# Designing a nanobody against a PadR family regulator

The target is a PadR family transcriptional regulator from Microbacteriaceae.

Target sequence: MTTSVGAQLRKGVVEYCVLGLLQQGPMYGWLISERLVSLGLIGSIGTLYPLMTRLRERELIAAHADDSDSARPRKYYALTSQGLAELEQFRSQWAPFASAVEEVTQSRTSTSTTDIIGSRDPREAGDQ

Starting nanobody, numbered sequentially rather than by an antibody scheme: EVQLVESGGGVVQPGRSLRLSCAASGFTISSYALHWVRQAPGKGLEWIGNIYLNGFKFYNPSLKSLVTISRDDSTNTLYLQMNSLRAEDTAIYYCARSNNVGPFASPLDDLDSWGKGTLVTVSS

Predicted complex (target, then binder):
Amino acid sequence: MTTSVGAQLRKGVVEYCVLGLLQQGPMYGWLISERLVSLGLIGSIGTLYPLMTRLRERELIAAHADDSDSARPRKYYALTSQGLAELEQFRSQWAPFASAVEEVTQSRTSTSTTDIIGSRDPREAGDQ
Amino acid sequence: EVQLVESGGGVVQPGRSLRLSCAASGFTISSYALHWVRQAPGKGLEWIGNIYLNGFKFYNPSLKSLVTISRDDSTNTLYLQMNSLRAEDTAIYYCARSNNVGPFASPLDDLDSWGKGTLVTVSS
């Protein structure tokens, strides 16, 4: 498995997934990696380190030493105010972006199904 | 309507342990940061600690060895375990909720909903 379509798709969004995890509270680095791997958002922990370094250099997250448990000193990450602002920008742009991509790439093989749907989801190839 | 109701207070002897409960209604406690705060007679508010949406906890360093915060999402209840109680632990104990779900705010500045408090008196 290599430079698949999935890998290209994840490249643009995975850093915001890290910010989203941290909005729920601080997290140890190993837990961030476990959650992202389990969700299929990164392939391995080796992918995470460069990502976390870049996020720290952009001041979107901060790393802290956790000395409160002297038997198991650990490092945790927390979202910064700038990181929250960046995440909010991502959320505001994601839905219209995803809808636009779906509109131009979706295969339309049945027209009758779109006539029945009344919910406000990403735009169907028809108008809504 | 958001409500927080503390219970479990009362008179307790020095050296003993006590567990306080905070029953929440009108919201799901796993969706907010939750805090314990106390106020001794004639004194200001003292933040005890919190638990974030993801279970991560912080404690006031001066109280860290004496307290443990936990929650039970199935009963929508927050708990404060206090050990080795001393006379200076006599206070009204409040639970409170924070709208700010991130780790970047001062604990007391973002508390938007408070319980009525439960009095703990440590008396010999």
């Amino acid at each position: 498995m290599t430079t698949s379509v999935g890998a290209q798709l994840r490249k643009g969004v995975v850093e915001y997934c890290v910010l989203g995890l941290l909005q729920q509270g601080p997290m140890y680095g190993w837990l961030i990696s476990e959650r992202l791997v389990s969700l299929g958002l990164i392939g391995s922990i080796g992918t995470l380190y460069p990502l976390m370094t870049r996020l720290r250099e952009r001041e979107l997250i901060a790393a802290h030493a956790d000395d409160s448990d002297s038997a198991r000193p650990r490092k945790y990450y927390a979202l910064t105010s700038q990181g929250l602002a960046e995440l909010e920008q991502f959320r505001s742009q994601w839905a219209p972006f995803a809808s636009a991509v779906e509109e131009v790439t979706q295969s339309r093989t049945s027209t009758s199904t779109t006539d029945i749907i009344g919910s406000r989801d990403p735009r169907e190839a028809g108008d809504q | 309507e958001v409500q927080l109701v503390e219970s479990g207070g009362g008179v307790v002897q020095p050296g003993r342990s006590l567990r306080l409960s905070c029953a929440a209604s009108g919201f799901t406690i796993s969706s907010y940061a939750l805090h314990w705060v106390r106020q001794a007679p004639g004194k200001g508010l003292e933040w005890i600690g919190n638990i974030y949406l993801n279970g991560f906890k912080f404690y006031n360093p001066s109280l860290k060895s004496l307290v443990t915060i936990s929650r039970d999402d199935s009963t929508n209840t927050l708990y404060l375990q206090m050990n080795s109680l001393r006379a200076e632990d006599t206070a009204i104990y409040y639970c409170a909720r924070s709208n700010n779900v991130g780790p970047f705010a001062s604990p007391l500045d973002d508390l938007d909903s408070w319980g009525k408090g439960t009095l703990v008196t440590v008396s010999s």

Nothing here is measured in a lab: structures and outcomes alike are computed predictions.

## The CDR2 aromatics and the edge of CDR3

Problem: Trial 1 is Phe56His/Phe58Ser. Both binder phenylalanines rest against target Pro26 and Tyr76, and Phe56 also meets target Tyr28. Do these swaps push predicted affinity up or down?

Solution: Down, so the starting design remains the current lead. The variant cannot be placed reliably on the target. Smaller, polar side chains probably cover this patch of rings poorly, though the two swaps' effects cannot be separated.

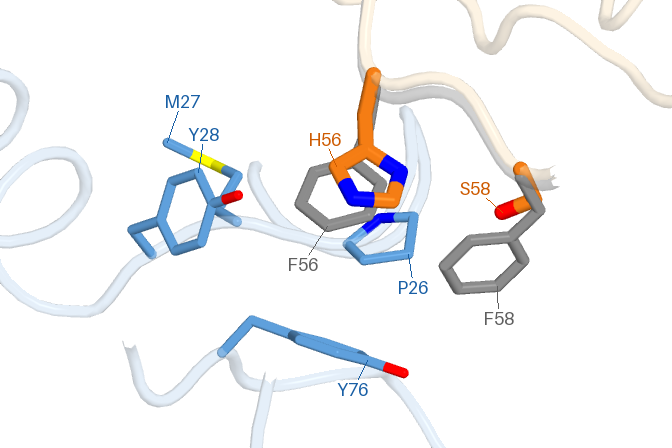
Phe56His/Phe58Ser laid onto the earlier pose, with old side chains in gray, new ones in orange, and target Pro26, Met27, Tyr28 and Tyr76 in blue. The close-ups each come from a single predicted structure, whose polar contacts are dashed; the description keeps to bonds found in a majority of the models.

Problem: Trial 2 is Ser106Lys, at a CDR3 position with no steady target contact. Does it make the binder less effective at binding in the prediction?

Solution: No, it is predicted to be more effective, and Lys106 joins the current lead. The lysine finds no lasting partner on the target either, so the contacts do not explain the gain.

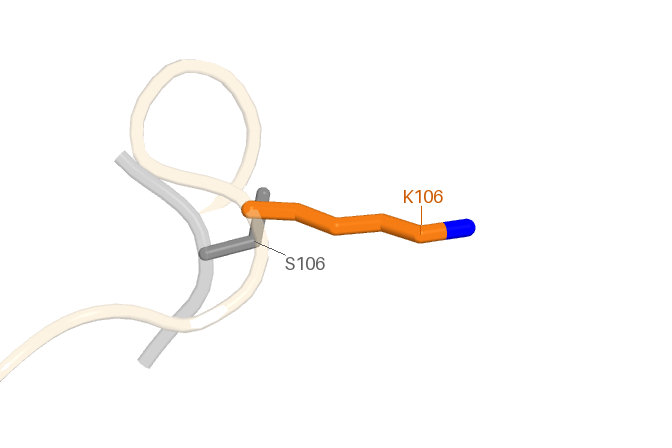
Ser106Lys, with the old binder laid onto the new pose and no target residue close enough to draw.

Problem: Trial 3, Phe56Arg, replaces the binder ring lying against target Pro26, Tyr28 and Tyr76. Does it reduce predicted affinity?

Solution: Yes, predicted affinity falls sharply, and the swap is dropped. No dependable binding arrangement emerges. A flexible, charged arginine is probably a poor substitute for a flat, nonpolar ring among these proline and tyrosine side chains.

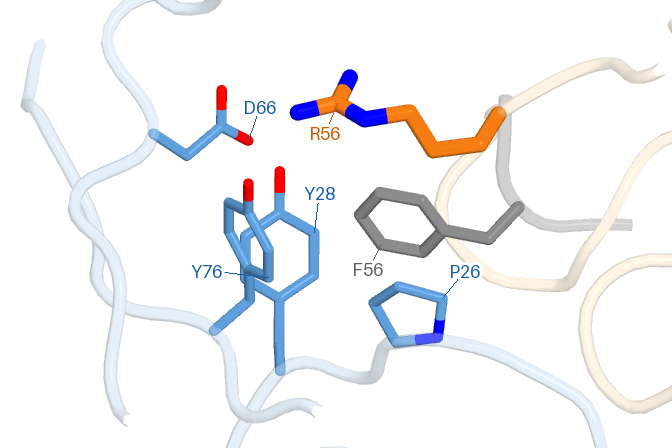
Phe56Arg beside target Pro26, Tyr28, Asp66 and Tyr76.

## CDR2 beside target Gln24 to Pro26

Problem: Trial 4 is Leu53Pro. The binder's leucine leans on target Gln24, and their backbones share a hydrogen bond. Would you expect computed affinity to go up or down?

Solution: Up, and Pro53 is carried forward. Proline still touches Gln24, but the hydrogen bond is gone. Its ring restricts the backbone, which may hold CDR2 in a shape that suits the target.

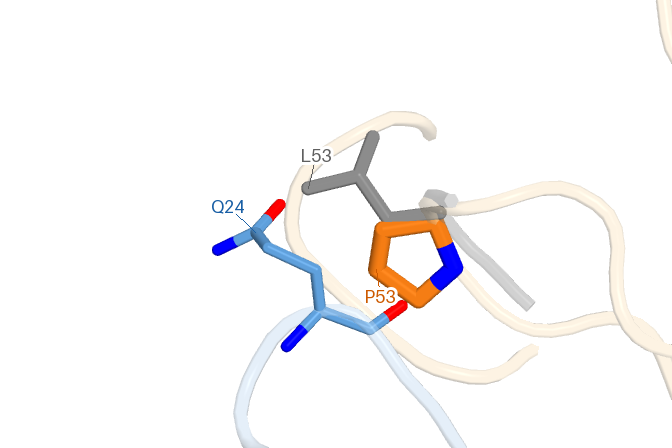
Leu53Pro beside target Gln24.

Problem: Trial 5 is Pro53Phe/Asn54Gln. Binder Pro53 touches target Gln24, while binder Asn54 nestles against Gln24 and Gly25 and hydrogen-bonds to the target backbone from Gln24 to Pro26. Does the pair make modelled binding less effective?

Solution: Yes, far less effective in the prediction, so the current lead stands. The variant has no trustworthy placement. Glutamine may overreach the backbone that asparagine fits, and phenylalanine gives up proline's rigidity; either could be responsible.

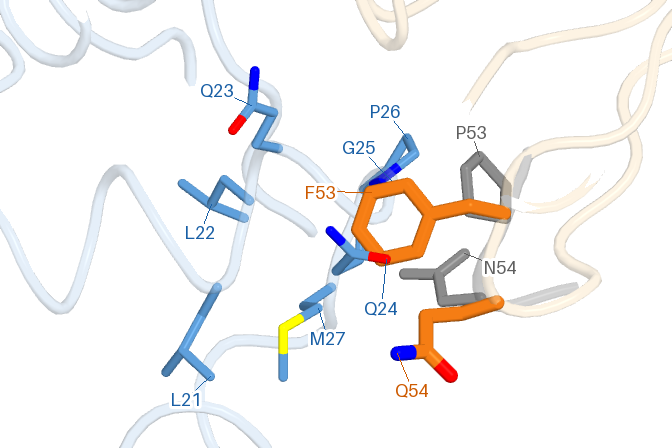
Pro53Phe/Asn54Gln laid onto the earlier pose, beside target Leu21 through Met27.

Problem: Trial 6 is Asn54Tyr/Phe104Tyr. Binder Asn54 bonds to the target backbone around Gly25, whereas binder Phe104 has no consistent contact. Do the swaps lower predicted affinity?

Solution: Yes, predicted affinity drops steeply, and neither is kept. The binder's position becomes uncertain. A bulky ring at the close-fitting position 54 is the likelier cause, although this trial does not isolate it.

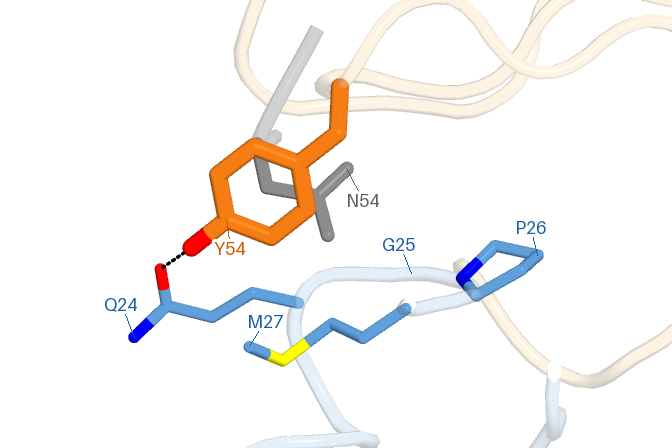
Asn54Tyr beside target Gln24, Gly25, Pro26 and Met27.

## CDR3 along target Leu79 to Leu84

Problem: Trial 7 is Asn100Ser/Gly102Leu. In the current lead, Asn100 touches target Gln23 and hydrogen-bonds to its backbone, and Gly102 shares a backbone hydrogen bond with target Leu79. Does predicted affinity move up or down?

Solution: Neither direction, it seems, so the current lead stays. Ser100 lets go of Gln23, the Leu79 bond disappears, and binder Val101 leaves target Thr80 and Ser81. However, Leu102 now lies against all of Leu79, Thr80 and Ser81, and binder Pro103 reaches target Pro26 and Ala78. The new packing plausibly offsets the losses.

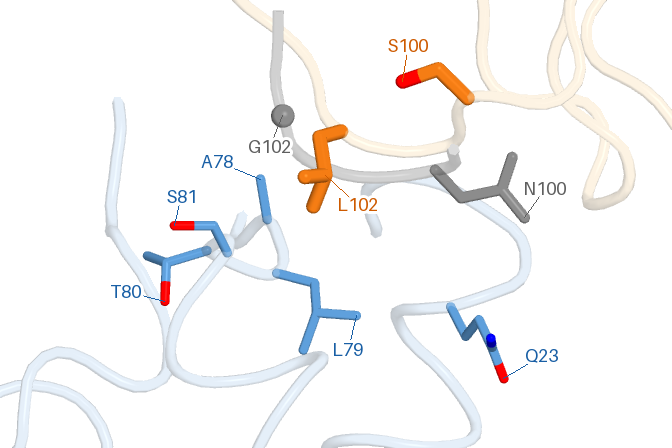
Asn100Ser/Gly102Leu with target Gln23 and Ala78 through Ser81.

Problem: Trial 8 is Val101Gln. The binder's valine sits against target Thr80, Ser81 and Leu84. Is the variant expected to bind less effectively?

Solution: Yes, it is predicted to be less effective, and valine stays. Glutamine makes no stable contact with the target. The site probably prefers a compact, nonpolar side chain to a longer, polar one.

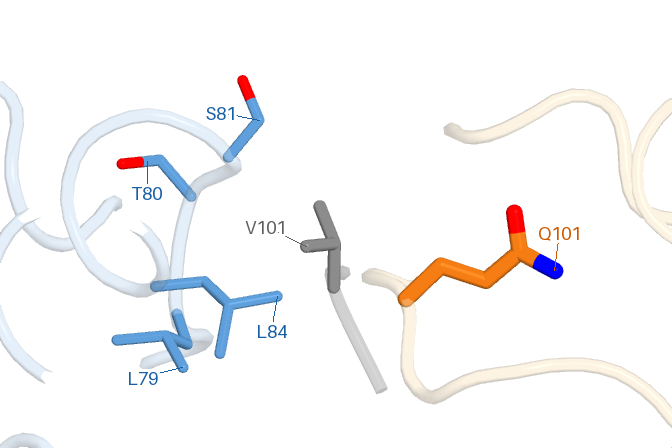
Val101Gln with target Leu79, Thr80, Ser81 and Leu84.

## Binder Asn54 and the surrounding contacts

Problem: Trial 9 is Asn54Ser/Val101Trp. Binder Asn54 holds the target backbone from Gln24 to Pro26, and Val101 covers target Thr80, Ser81 and Leu84. Does the pair reduce computed affinity?

Solution: Yes, computed affinity decreases, and the pair is discarded. Ser54 keeps hydrogen bonds to Gln24 and Pro26 and touches target Met27, but lacks the Gly25 bond. The binder shifts, with Trp101 bonding to target Gln23's backbone while binder Asn100 and Gly102 lose their hydrogen bonds. Tryptophan may be too large for valine's site, though serine could contribute too.

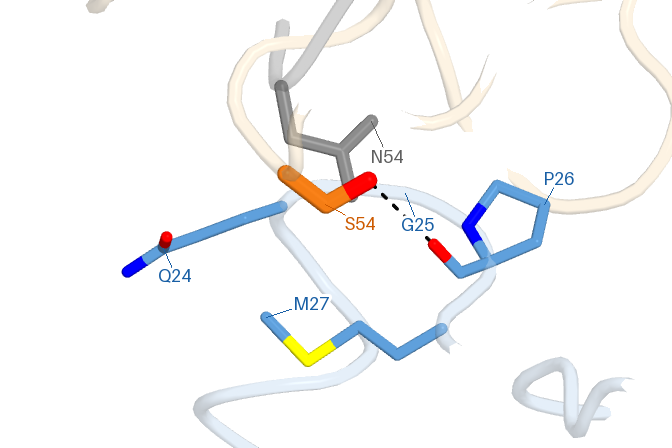
Asn54Ser beside target Gln24, Gly25, Pro26 and Met27.

Problem: Trial 10, Asn54Arg/Val101Glu, changes the same binder residues, one beside target Gly25 and the other against Thr80, Ser81 and Leu84. Which way does predicted affinity go?

Solution: Far down, leaving the current lead unchanged. No convincing complex is predicted. Both swaps put long, charged side chains against uncharged partners, and either might fit badly or resist shedding its water.

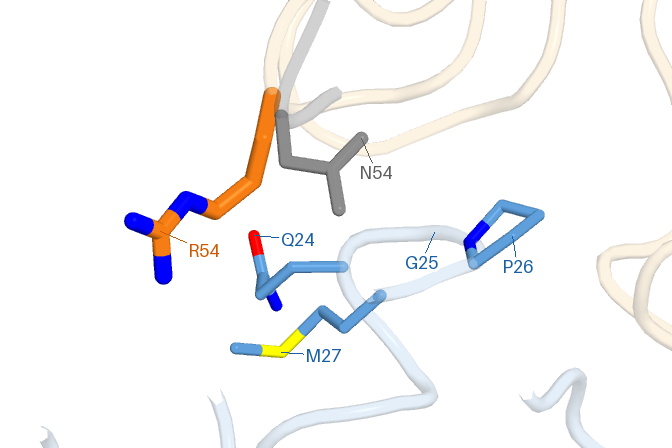
Asn54Arg laid onto the earlier pose, beside target Gln24 through Met27.

Problem: Trial 11 is Asn54Val/Phe58Tyr. Binder Asn54 bonds to the target backbone around Gly25, and Phe58 rests on target Pro26 and Tyr76. Do the swaps make predicted binding less effective?

Solution: Yes, modelled binding is much weaker, and both are dropped. The variant cannot be positioned with confidence. Valine's side chain cannot form hydrogen bonds, and tyrosine's added hydroxyl may crowd the ring patch, so either might be the cause.

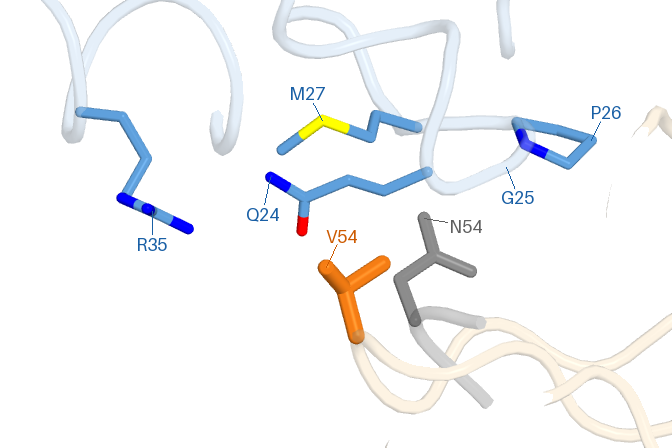
Asn54Val with target Gln24 through Met27 and Arg35.

## CDR3 and the target helix ending at Gln24

Problem: Trial 12 is Leu111Ile, at a CDR3 position with no regular target contact. Does it reduce predicted affinity?

Solution: No, predicted affinity seems steady, and the current lead keeps leucine. Isoleucine also stays clear of the target, so this conservative swap probably changes little at the interface.

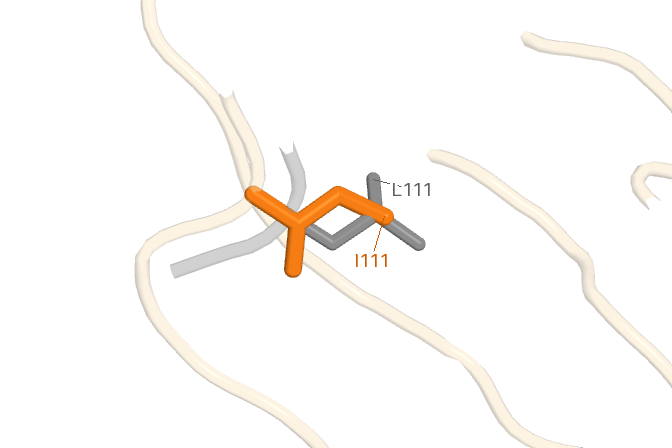
Leu111Ile, with no target residue close enough to draw.

Problem: Trial 13, Gly102Asn, replaces the binder glycine whose backbone bonds to target Leu79. Does it push modelled affinity up or down?

Solution: Down, so glycine stays. Asn102 only grazes Leu79, without the hydrogen bond, and binder Val101 loses target Thr80, although binder Pro103 and Phe104 gain target Ala78. A side chain here seems to disturb the backbone pairing, and asparagine lacks the packing that may compensate with leucine in trial 7.

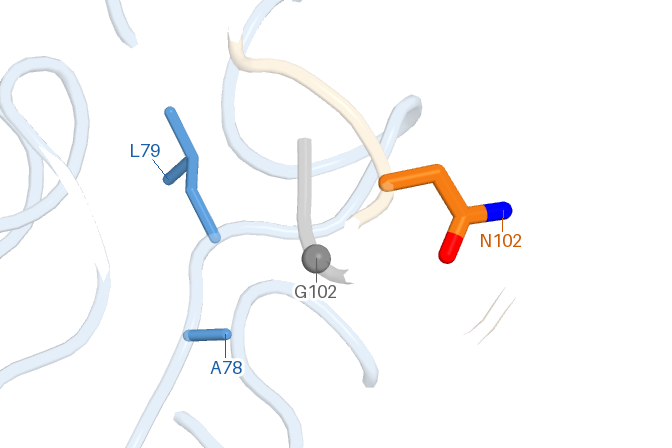
Gly102Asn beside target Ala78 and Leu79.

Problem: Trial 14, Val101Leu, lengthens the binder side chain that meets target Thr80, Ser81 and Leu84. Does it make computed binding less effective?

Solution: Yes, it is predicted to bind less well and is not kept. The binder shifts, Leu101 lands on target Gln23, and binder Asn100 and Gly102 lose their hydrogen bonds. Being nonpolar is apparently not enough; valine's short, branched shape probably matters too.

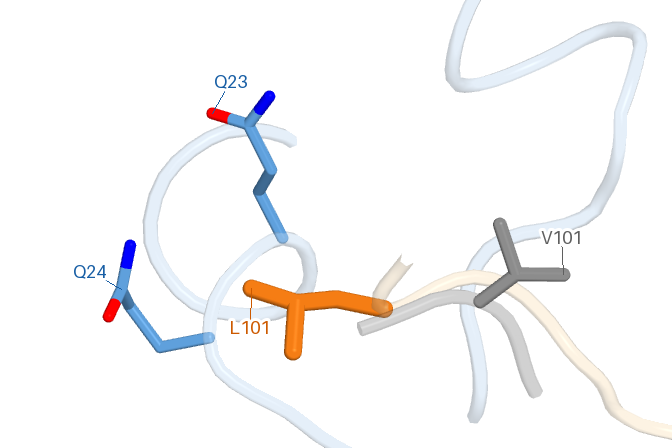
Val101Leu, with the old binder laid onto the new pose, beside target Gln23 and Gln24.

Problem: Trial 15 is Asn100Thr/Phe104Asp. Binder Asn100 touches target Gln23 and bonds to its backbone, while Phe104 has no steady partner. Does the pair reduce predicted affinity?

Solution: No, predicted affinity increases, and both swaps enter the current lead. Thr100 keeps the same contacts with Gln23, and Asp104 makes no lasting ones, so the contacts do not explain the gain. Neither swap can be credited alone.

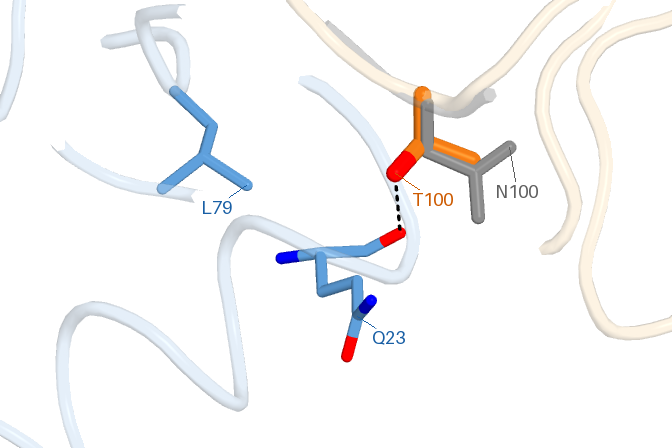
Asn100Thr with target Gln23 and Leu79.

Problem: Trial 16, Pro53Leu, restores the original residue where the binder's proline touches target Gln24. Does predicted affinity rise or fall?

Solution: It falls a long way in the prediction, so proline stays. Leucine regains the backbone bond with Gln24, and binder Lys64 meets target Ser68. However, binder Thr100 loses target Gln23, and binder Asn99 loses target Leu84. This suggests that proline helps seat the binder so that CDR3 can engage.

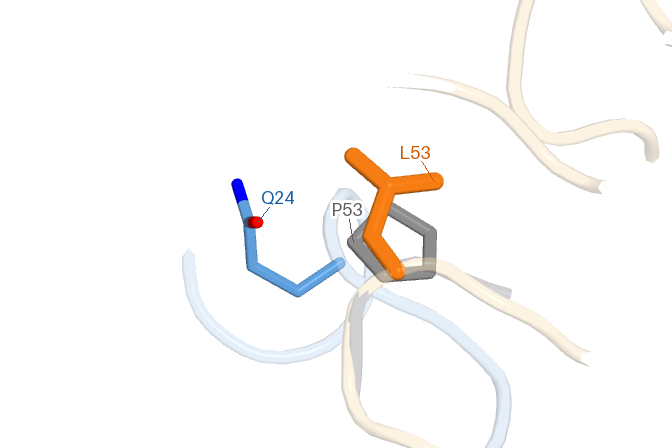
Pro53Leu beside target Gln24.

## The whole interface

The best design comes from trial 15 and carries Leu53Pro/Asn100Thr/Phe104Asp/Ser106Lys. It is predicted to bind far better than the start, with moderate confidence in its modelled interface.

Final sequence: EVQLVESGGGVVQPGRSLRLSCAASGFTISSYALHWVRQAPGKGLEWIGNIYPNGFKFYNPSLKSLVTISRDDSTNTLYLQMNSLRAEDTAIYYCARSNTVGPDAKPLDDLDSWGKGTLVTVSS

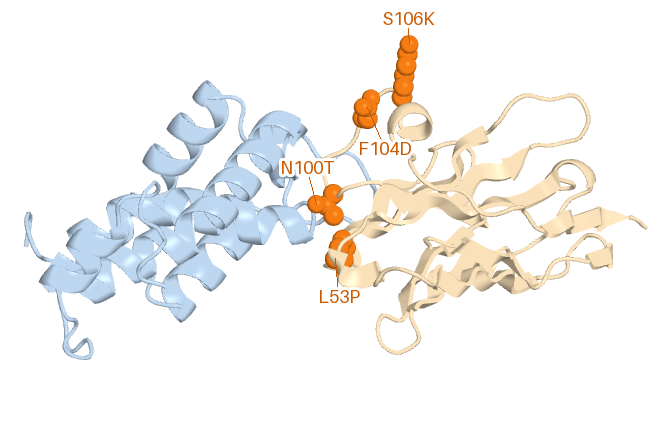
The final complex, with the target in pale blue, the binder in pale orange and side chains that differ from the start as orange spheres.

In CDR2, the predictions favor aromatic rings around target Pro26. Binder Tyr52, never varied, also touches target Gly25, while Phe56 and Phe58 reach target Tyr76. Beside them, the predictions favor rigid proline at 53 and asparagine at 54, whose short polar side chain suits the target backbone. Every variant lacking Asn54 or Phe58 fares worse, though neither is ever swapped alone.

In CDR3, they favor a small polar residue at 100 against target Gln23, compact valine at 101 against target Thr80, Ser81 and Leu84, and glycine at 102 for backbone pairing with target Leu79. Leucine at 102 is tolerated alongside Ser100. Binder Asn99 and Pro103 add contacts with target Leu84 and Tyr76, respectively. Lys106 and the Thr100/Asp104 pair are also favored, for reasons the contacts do not reveal.

The predictions argue against arginine at 56, leucine at 53, longer side chains at 101 and asparagine at 102, and, less directly, against bulk or charge at 54.